Designing an antibody against a Flavobacterium TlpA family reductase

A tyrosine sits on a strand of this target, the TlpA family protein disulfide reductase from Flavobacterium, and several heavy-chain side chains of the starting antibody Fv gather around it. Every structure and binding effect described here is inferred by computation, not observed.

Target sequence: MFINFWATWCPPCIAEMPSFQNLYANYQDKIIFLFVTTDSFEKANTFMNKENLTLPVYQSITNPPLEMESSTIPATFLIDKQGNIVLAKIGTANWNSDSFRGKLDQLLKK

Starting antibody: VH: QVQLVQSGAEVKKPGSSVKVSCKASGGTFSNYEVSWVRQAPGQGLEWMGGIIPSFDLVNYAQKFQGRVTITADESSAYMELSSLRSEDTAVYYCATDDLFLLIVGFQYWGQGTLVTVSS VL: DIQMTQSPSTLSASVGDRVTITCRASQNIYNSLAWYQQKPGKAPNLLIYKASSLYTGVPSRFSGSGSGTEFTLTISSLQPDDLATYYCQQSYDYNTFGQGTKVEVK

Predicted starting complex, target first:
């Protein structure tokens, strides 16, 4: 399970979105992706349309679990089948890099 | 395996609100996304929105944004539709997707709740 | 928003016929497509997920194919129990259903 916390007012969040779009396209049938925003759905969907991104967005009703709580975005968590956090990244990354996809493929074999 | 039992049929006046419930019988909504799908008489299926109760995450179809509110607890999910119009007359289904099976589709459906909006 | 267009809207066939139903997405949805069967007065039943995977308990005469923007549900030999309305659904970007295809006996 892949959980990303973002907002439309967050330039570092926006900078990584193309790499997420590519990752989502290749892994959406293998991994659950949750793109979680603090923005209204109207703002988030308008942004997605403007940027030609097709990522489904969730809005949090309450604060996230303490293990995933962050005051800084972007924040990204990879959760295994047992519910363990196996990756936690604060800040921008290239989520479609060969090295990350290789690591992700290894985690999927388990 | 989750069995879904929905609340009974309702008759509403235009401008009012309706709240439909969906209960997980013999289990909880842990590891599930619960969606609401409606079907007007003689018409097709229309997704309204969904919730992941374990994380309190919700999303809505753009058409219903501002009129629909989806909530849940461990064993029940709720959909409230406000500012009802005659076009909202439909059968409302809850449907679930087990997140960890990776079947990307609604495996379990409630029996449906008929909501009739008439003056 | 991703639109899903099914064809035909209504299909008449005889028992034993090969039936095909087509679903077209307005943009690339990869394999994020499911097929459902619905009988009158009943909730839908999942048939196919991920474009071509047969859901548990579904008869093997049902099959799905396609990727990207063009998808097909096939019933290899129509049975009386297969008389229903069929829906495709994309789940790549939120969820959108096709308008449905009603299968009737000739």
């Amino acid at each position: 399970m892949f959980i990303n916390f973002w907002a439309t007012w967050c330039p570092p969040c926006i900078a990584e979105m193309p790499s997420f779009q590519n990752l989502y396209a290749n892994y959406q049938d293998k991994i659950i992706f949750l793109f979680v925003t603090t923005d209204s759905f109207e703002k988030a969907n308008t942004f997605m349309n403007k940027e030609n991104l097709t990522l489904p967005v969730y809005q949090s009703i309450t604060n996230p679990p303490l293990e995933m709580e962050s005051s800084t975005i972007p924040a990204t968590f990879l959760i295994d089948k047992q519910g363990n956090i196996v990756l936690a990244k604060i800040g921008t990354a290239n989520w479609n890099s060969d090295s990350f996809r290789g690591k992700l493929d290894q985690l999927l074999k388990k | 395996q989750v069995q879904l039992v929905q609340s009974g049929a309702e008759v509403k006046k235009p401008g009012s609100s309706v709240k439909v419930s969906c209960k997980a019988s013999g289990g909880t909504f842990s590891n599930y996304e619960v969606s609401w799908v409606r079907q007007a008489p003689g018409q097709g299926l229309e997704w309204m929105g969904g919730i992941i109760p374990s994380f309190d995450l919700v999303n809505y179809a753009q058409k219903f944004q501002g009129r629909v509110t989806i909530t849940a607890d461990e064993s029940s999910a709720y959909m409230e539709l406000s500012s009802l119009r005659s076009e909202d007359t439909a059968v409302y289904y809850c449907a679930t997707d087990d997140l960890f099976l990776l079947i990307v589709g609604f495996q379990y459906w409630g029996q449906g709740t008929l909501v009739t909006v008439s003056s | 928003d991703i639109q899903m267009t099914q064809s035909p809207s209504t299909l008449s066939a005889s028992v034993g016929d090969r039936v095909t139903i087509t679903c077209r997405a307005s943009q690339n949805i990869y394999n994020s497509l499911a097929w459902y069967q619905q009988k009158p007065g009943k909730a839908p039943n999942l048939l196919i997920y991920k474009a071509s995977s047969l859901y548990t308990g579904v008869p093997s005469r049902f099959s799905g194919s396609g990727s990207g923007t063009e998808f097909t549900l096939t019933i290899s030999s129509l049975q009386p129990d297969d008389l229903a309305t069929y829906y495709c659904q994309q789940s790549y970007d939120y969820n959108t259903f096709g308008q449905g295809t009603k299968v009737e006996v000739k």

That tyrosine is the target's Tyr58, which hydrogen-bonds to heavy-chain Glu33. Numbering runs sequentially along each chain, without an antibody numbering scheme. Each round mutates the best design so far, called the parent sequence, and is compared with it.

What happens with heavy-chain V58L + L102G? The variant is less likely to bind, by the model, and is not kept. In the parent, heavy-chain Val58 pairs its backbone with the target's Gln59 and rests against Ile61, while heavy-chain Leu102 covers target residues Lys30, Ile31 and Ile32. Glycine has no side chain to cover that patch, but the variant has no reliable pose, and either mutation could be responsible.

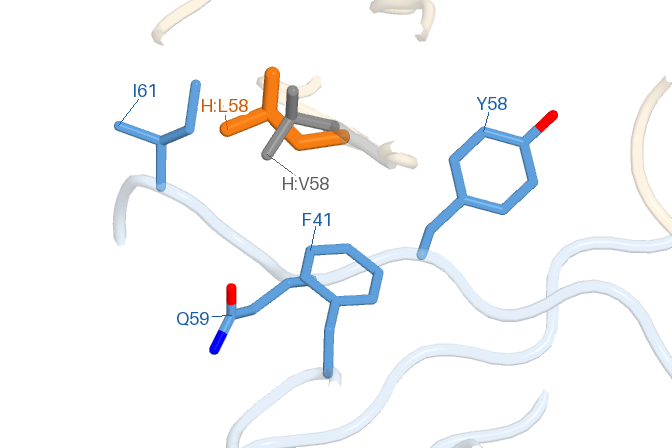
Heavy-chain V58L, laid onto the parent's pose, with the old side chain gray, the new one orange and the target's Phe41, Tyr58, Gln59 and Ile61 blue. Each close-up shows one of several predicted models, with close polar atoms joined by dashes; only those that persist from model to model count as bonds in the text.

How does heavy-chain D56V + light-chain S91E fare? It is inferior by the score and is dropped. Heavy-chain Asp56 hydrogen-bonds to the target's Thr62 and pairs backbones with Ile61; light-chain Ser91 only grazes the target's Tyr24. A branched valine might strain the loop, or glutamate might be too large and charged for its place. With no dependable pose, both remain guesses.

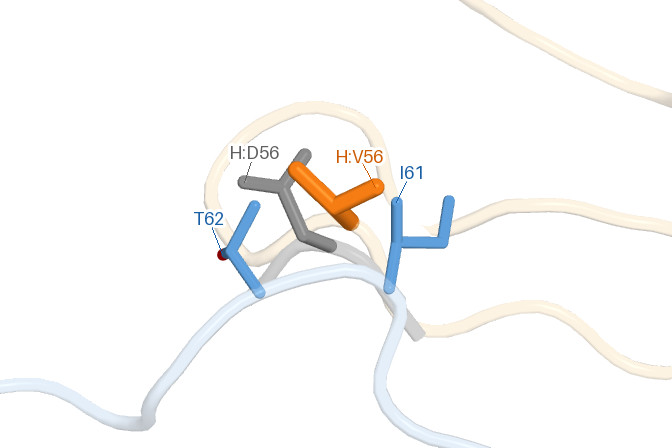
Heavy-chain D56V, laid onto the parent's pose, beside the target's Ile61 and Thr62.

What about heavy-chain I52V + V58N? The model rates this pair less likely to bind, so the parent stays. Heavy-chain Ile52 lies against the target's Leu34 and Tyr58, and valine is one carbon smaller. Asparagine puts a polar group where valine met the target's Ile61. Both could weaken nonpolar packing, though the variant cannot be placed with confidence.

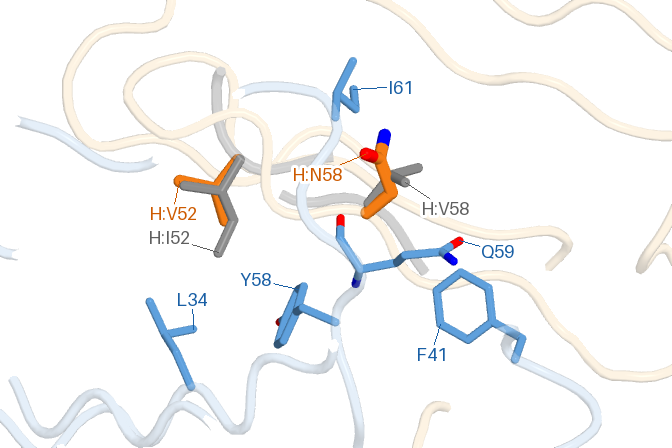
Heavy-chain I52V + V58N, laid onto the parent's pose, near the target's Leu34, Tyr58, Gln59 and Ile61.

What does heavy-chain L57R do? It is inferior by the score and is discarded. The leucine sits among the target's Leu34, Val36, Tyr58 and Ser60, a largely nonpolar strand surface. With arginine, no trustworthy pose emerges. A likely reason is that burying a charge here costs its contact with water and offers no acidic partner in return.

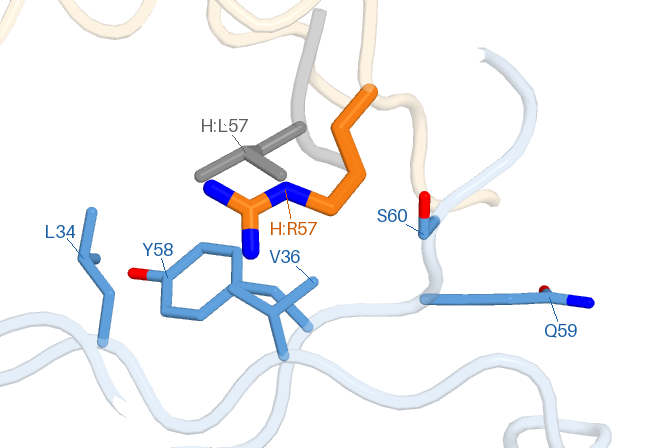
Heavy-chain L57R with the target's Leu34, Val36, Tyr58 and Ser60.

And heavy-chain F100W? This variant is far more likely to bind, by the model, and becomes the parent sequence. Phenylalanine touched only the target's Met1. Tryptophan keeps that contact and also reaches the target's Asp80 and Lys81. Since nothing else was mutated, the gain belongs to this position, probably because the larger ring system covers surface that phenylalanine could not span.

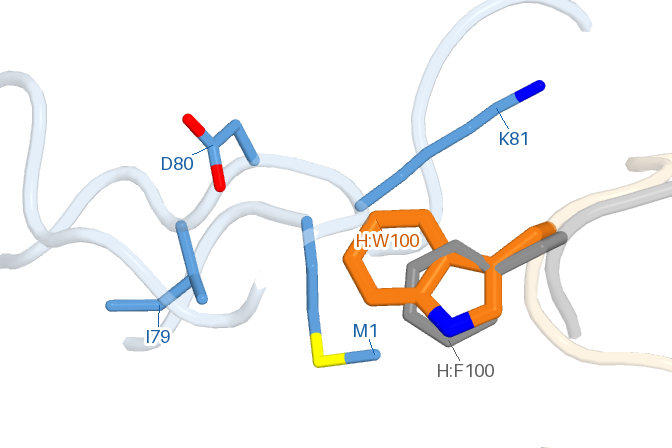
Heavy-chain F100W with the target's Met1, Ile79, Asp80 and Lys81.

What comes of heavy-chain W100F + light-chain Y94L? The result is far inferior by the score, and the tryptophan parent stands. The variant, which has no reliable pose, gives up the ring that reached the target's Asp80 and Lys81. It also removes light-chain Tyr94, which hydrogen-bonds to the target's Asn45 and the backbone of Val57. Undoing the previous gain could explain the fall, so this round says little about the leucine.

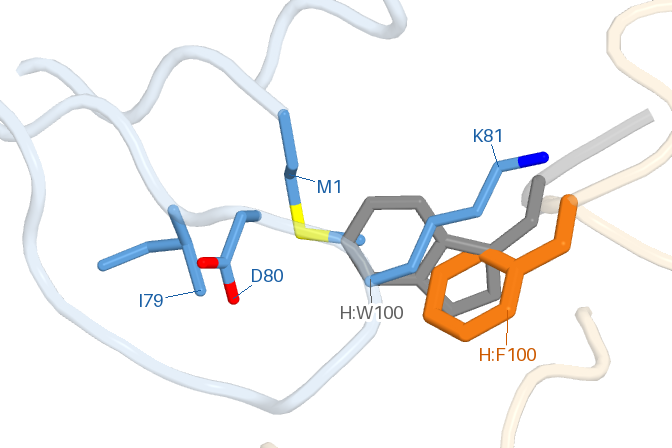
Heavy-chain W100F, laid onto the parent's pose, near the target's Met1, Asp80 and Lys81.

How does the model judge heavy-chain L57V + V58A? It finds the variant less likely to bind, and the parent is retained. Neither smaller residue keeps a steady hold on the target: the packing around Leu34 and Val36 disappears, as does the backbone pairing with Gln59. Light-chain Tyr92 and Tyr94 lose contacts too. Trimming these neighbors together seems to unseat the antibody more widely.

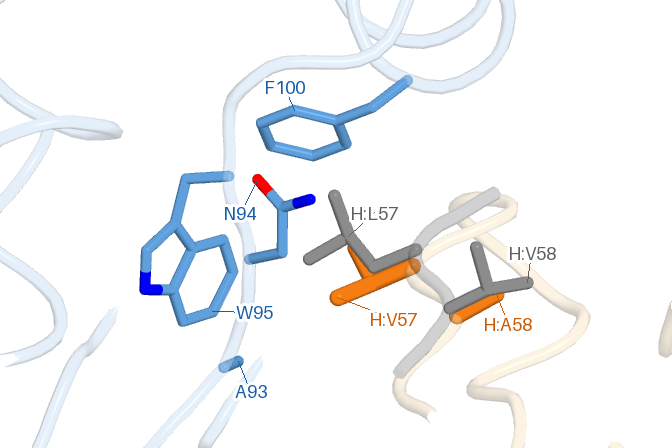
Heavy-chain L57V + V58A, with the parent laid onto the variant's pose, near the target's Ala93, Asn94, Trp95 and Phe100.

What is the effect of light-chain D93Y? It is superior by the score and is carried forward. Aspartate touched only the target's Thr54. Tyrosine lies along Thr54, Leu55 and Pro56 and hydrogen-bonds to the target's Asn45, although neighboring light-chain Tyr94 loses its packing against Val57. A ring with a polar tip plausibly suits this mixed surface better than a short, charged side chain.

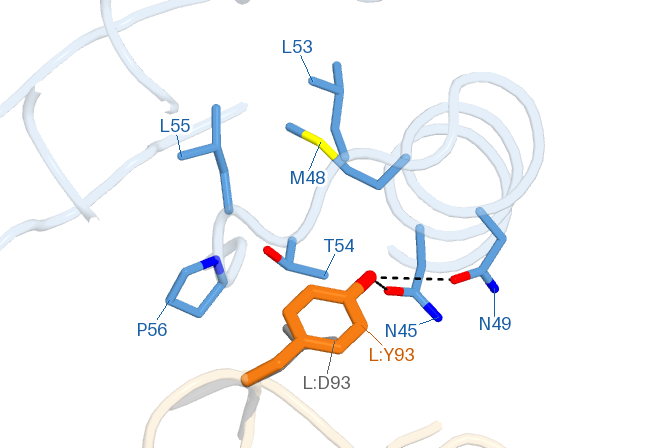
Light-chain D93Y with the target's Asn45, Thr54, Leu55 and Pro56.

Where does heavy-chain L102I lead? The variant is about as likely to bind, by the model, so leucine stays. Isoleucine covers the same target residues, Lys30 through Ile32, and adds Asp29, while heavy-chain Trp100 picks up the target's Ile79. Extra contacts need not mean a better design, and this loop appears to accept either nonpolar shape.

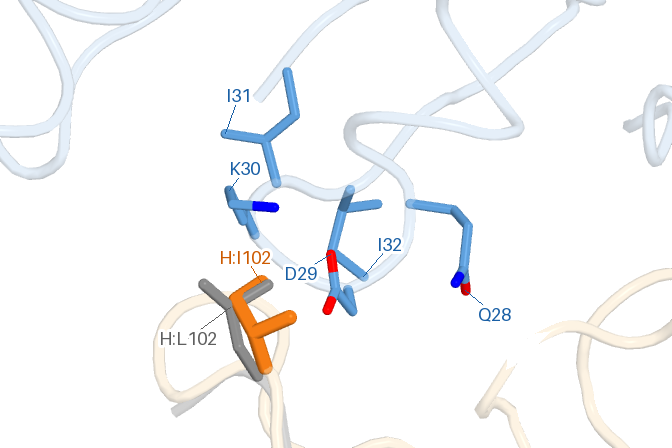
Heavy-chain L102I with the target's Asp29, Lys30, Ile31 and Ile32.

What follows from light-chain Y92T + Y94S? The pair is far inferior by the score and is set aside. In the parent, light-chain Tyr92 lies against the target's Tyr24 and Gln28 and hydrogen-bonds to Gln21, while light-chain Tyr94 meets the target's Phe41, Asn45 and Pro56. No convincing pose remains. Two small polar residues may leave too little nonpolar surface, but their separate effects are unknown.

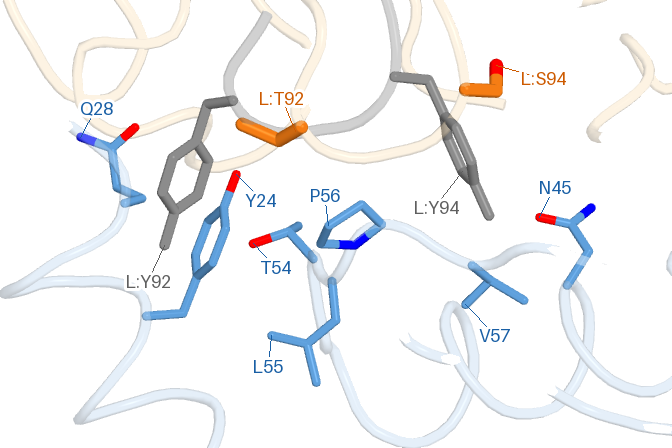
Light-chain Y92T + Y94S with the target's Tyr24, Gln28, Asn45 and Pro56.

How about light-chain Y92F + Y94W? By the model, this variant is much less likely to bind, and it is not adopted. Light-chain Phe92 keeps the packing and the backbone hydrogen bond to the target's Tyr24, but has no hydroxyl for Gln21. Light-chain Trp94 touches only the target's Asn45, losing tyrosine's hydrogen bonds and its contacts with Phe41 and Pro56. The bulky tryptophan may fit poorly, though it was not tested alone.

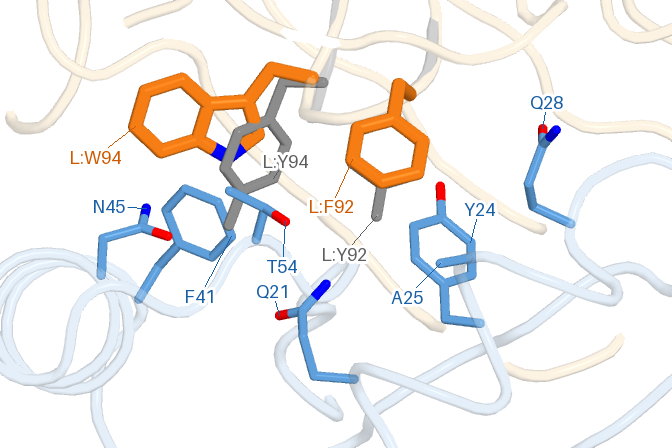
Light-chain Y92F + Y94W with the target's Gln21, Tyr24, Phe41 and Asn45.

What does heavy-chain D56G + light-chain Y92F bring? It is superior by the score, and both mutations enter the parent sequence. Glycine keeps the backbone pairing with the target's Ile61 while giving up the contact with Thr62. Phenylalanine again loses the bond to the target's Gln21, and now touches Thr54. These contacts do not clearly explain the gain; glycine's flexibility may help the loop settle. The result also points toward tryptophan as the trouble in the previous round.

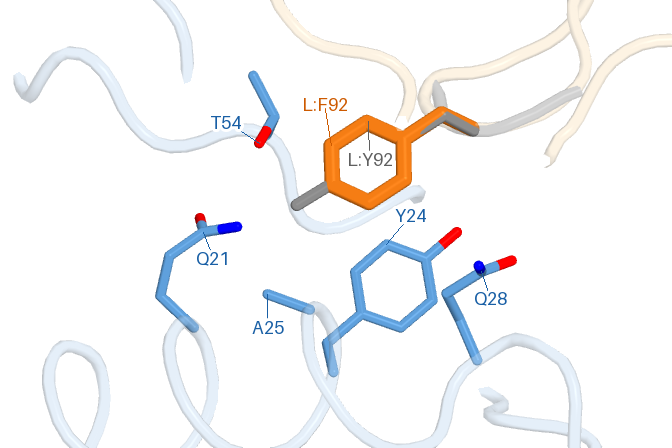
Light-chain Y92F with the target's Gln21, Tyr24, Gln28 and Thr54.

How does heavy-chain Q107D + light-chain F92Y compare? It is roughly level by the score, and the parent is unchanged. Heavy-chain position 107 makes no lasting target contact with either residue. The restored tyrosine regains its bond to the target's Gln21 and loses Thr54. Unless the mutations offset each other, that hydroxyl matters little, which hints that glycine supplied the preceding gain.

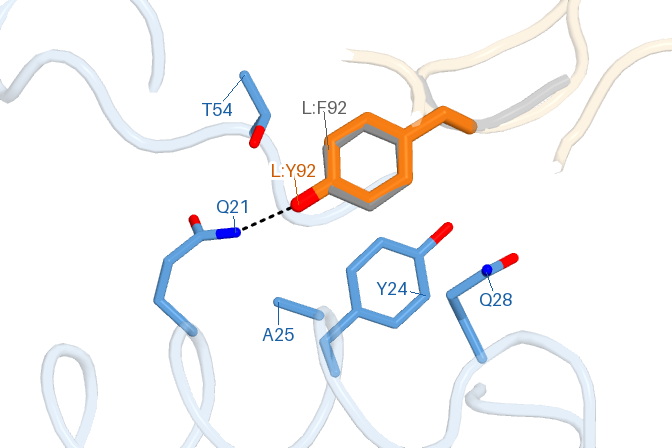
Light-chain F92Y with the target's Gln21, Tyr24, Gln28 and Thr54.

What happens with light-chain F92V? The model finds it about equally likely to bind, so phenylalanine remains. Valine touches only the target's Tyr24, without the backbone hydrogen bond. Light-chain Tyr30 gains contacts with the target's Tyr24 and Gln28, and light-chain Tyr93 with Met48, while light-chain Asn31 and Tyr94 lose some of theirs. Neighbors seem able to compensate for the missing ring.

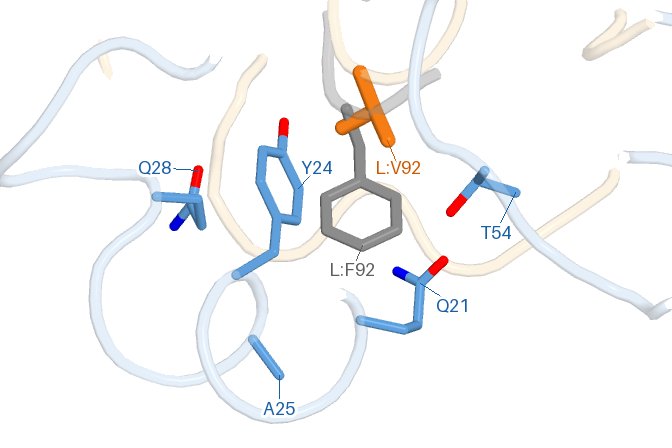
Light-chain F92V with the target's Tyr24, Gln28 and Thr54.

And heavy-chain L57Y + light-chain F92Y? The score puts it about even with the parent, which is kept. Heavy-chain Tyr57 meets the same target residues as leucine did: Leu34, Val36, Tyr58 and Ser60. Light-chain Tyr92 recovers the bond to the target's Gln21, and nearby heavy-chain contacts shift. The strand surface apparently has room for a large uncharged residue, suggesting that arginine's problem was charge more than size.

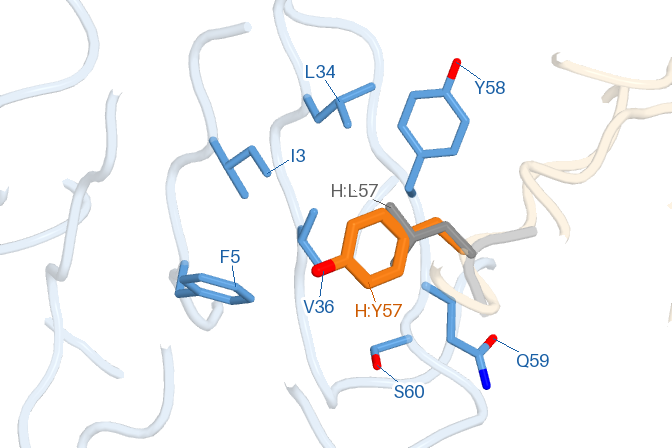
Heavy-chain L57Y with the target's Leu34, Val36, Tyr58 and Ser60.

What does light-chain F92Y + Y94L do? It is more likely to bind, by the model, and becomes the parent sequence. Light-chain Tyr92 now hydrogen-bonds to the target's Thr54 as well as Gln21. Light-chain Leu94 touches only the target's Phe41, surrendering tyrosine's hydrogen bonds. Light-chain Tyr93 trades the target's Pro56 for Met48 and Val57, and heavy-chain Phe55 gains a backbone hydrogen bond to Thr62. The smaller leucine may let its loop reseat. Restoring tyrosine brought no gain in earlier pairings, so leucine is a plausible contributor, but this round cannot divide the credit.

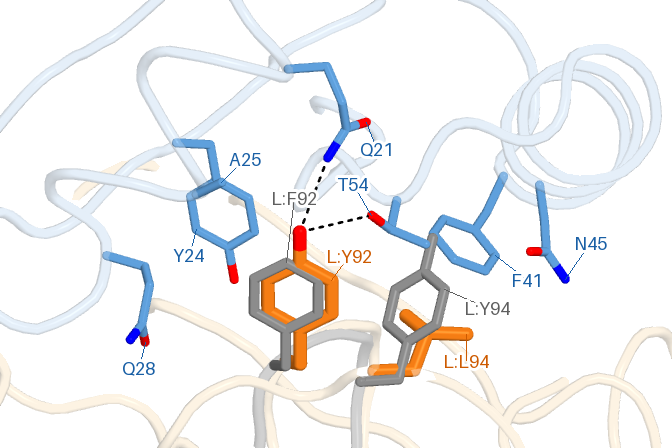
Light-chain F92Y + Y94L with the target's Gln21, Tyr24, Phe41, Asn45 and Thr54.

This is the best design overall, far superior to the start by the score and with a confidently predicted interface. It carries heavy-chain D56G + F100W and light-chain D93Y + Y94L, with light-chain position 92 back at its original tyrosine.

Final antibody: VH: QVQLVQSGAEVKKPGSSVKVSCKASGGTFSNYEVSWVRQAPGQGLEWMGGIIPSFGLVNYAQKFQGRVTITADESSAYMELSSLRSEDTAVYYCATDDLWLLIVGFQYWGQGTLVTVSS VL: DIQMTQSPSTLSASVGDRVTITCRASQNIYNSLAWYQQKPGKAPNLLIYKASSLYTGVPSRFSGSGSGTEFTLTISSLQPDDLATYYCQQSYYLNTFGQGTKVEVK

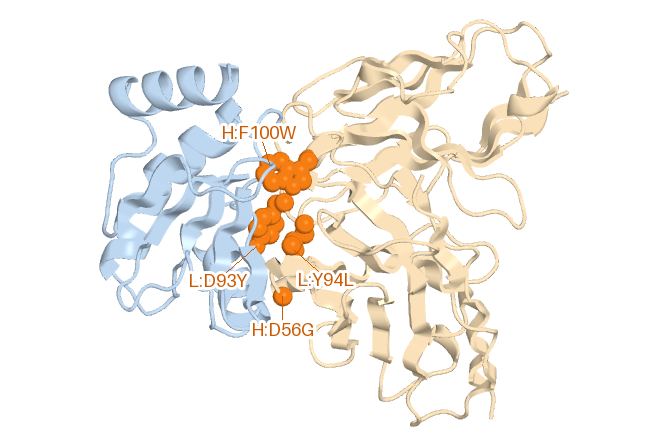
The final complex, with the target pale blue, the antibody pale orange and side chains that differ from the start as orange spheres.

What, then, does this target want from a binder? Around its Tyr58, the predictions favor keeping heavy-chain Glu33 and Ile52, with a sizable uncharged residue, leucine or tyrosine, at position 57. Heavy-chain Gly56 and Val58 pair backbones with the target's Ile61 and Gln59. Tryptophan at heavy-chain 100, spanning the target's Met1, Asp80 and Lys81, is the clearest preference, and either leucine or isoleucine serves at heavy-chain 102.

On the light chain, the predictions favor tyrosine at 93, reaching the target's Asn45 and Thr54. Position 92 tolerates tyrosine, phenylalanine or valine against the target's Tyr24, and the best combination has Tyr92 with Leu94, the leucine resting on the target's Phe41. The predictions argue against arginine at heavy-chain 57, shrinking heavy-chain 57 and 58 together, small polar residues at both light-chain 92 and 94, and probably tryptophan at light-chain 94.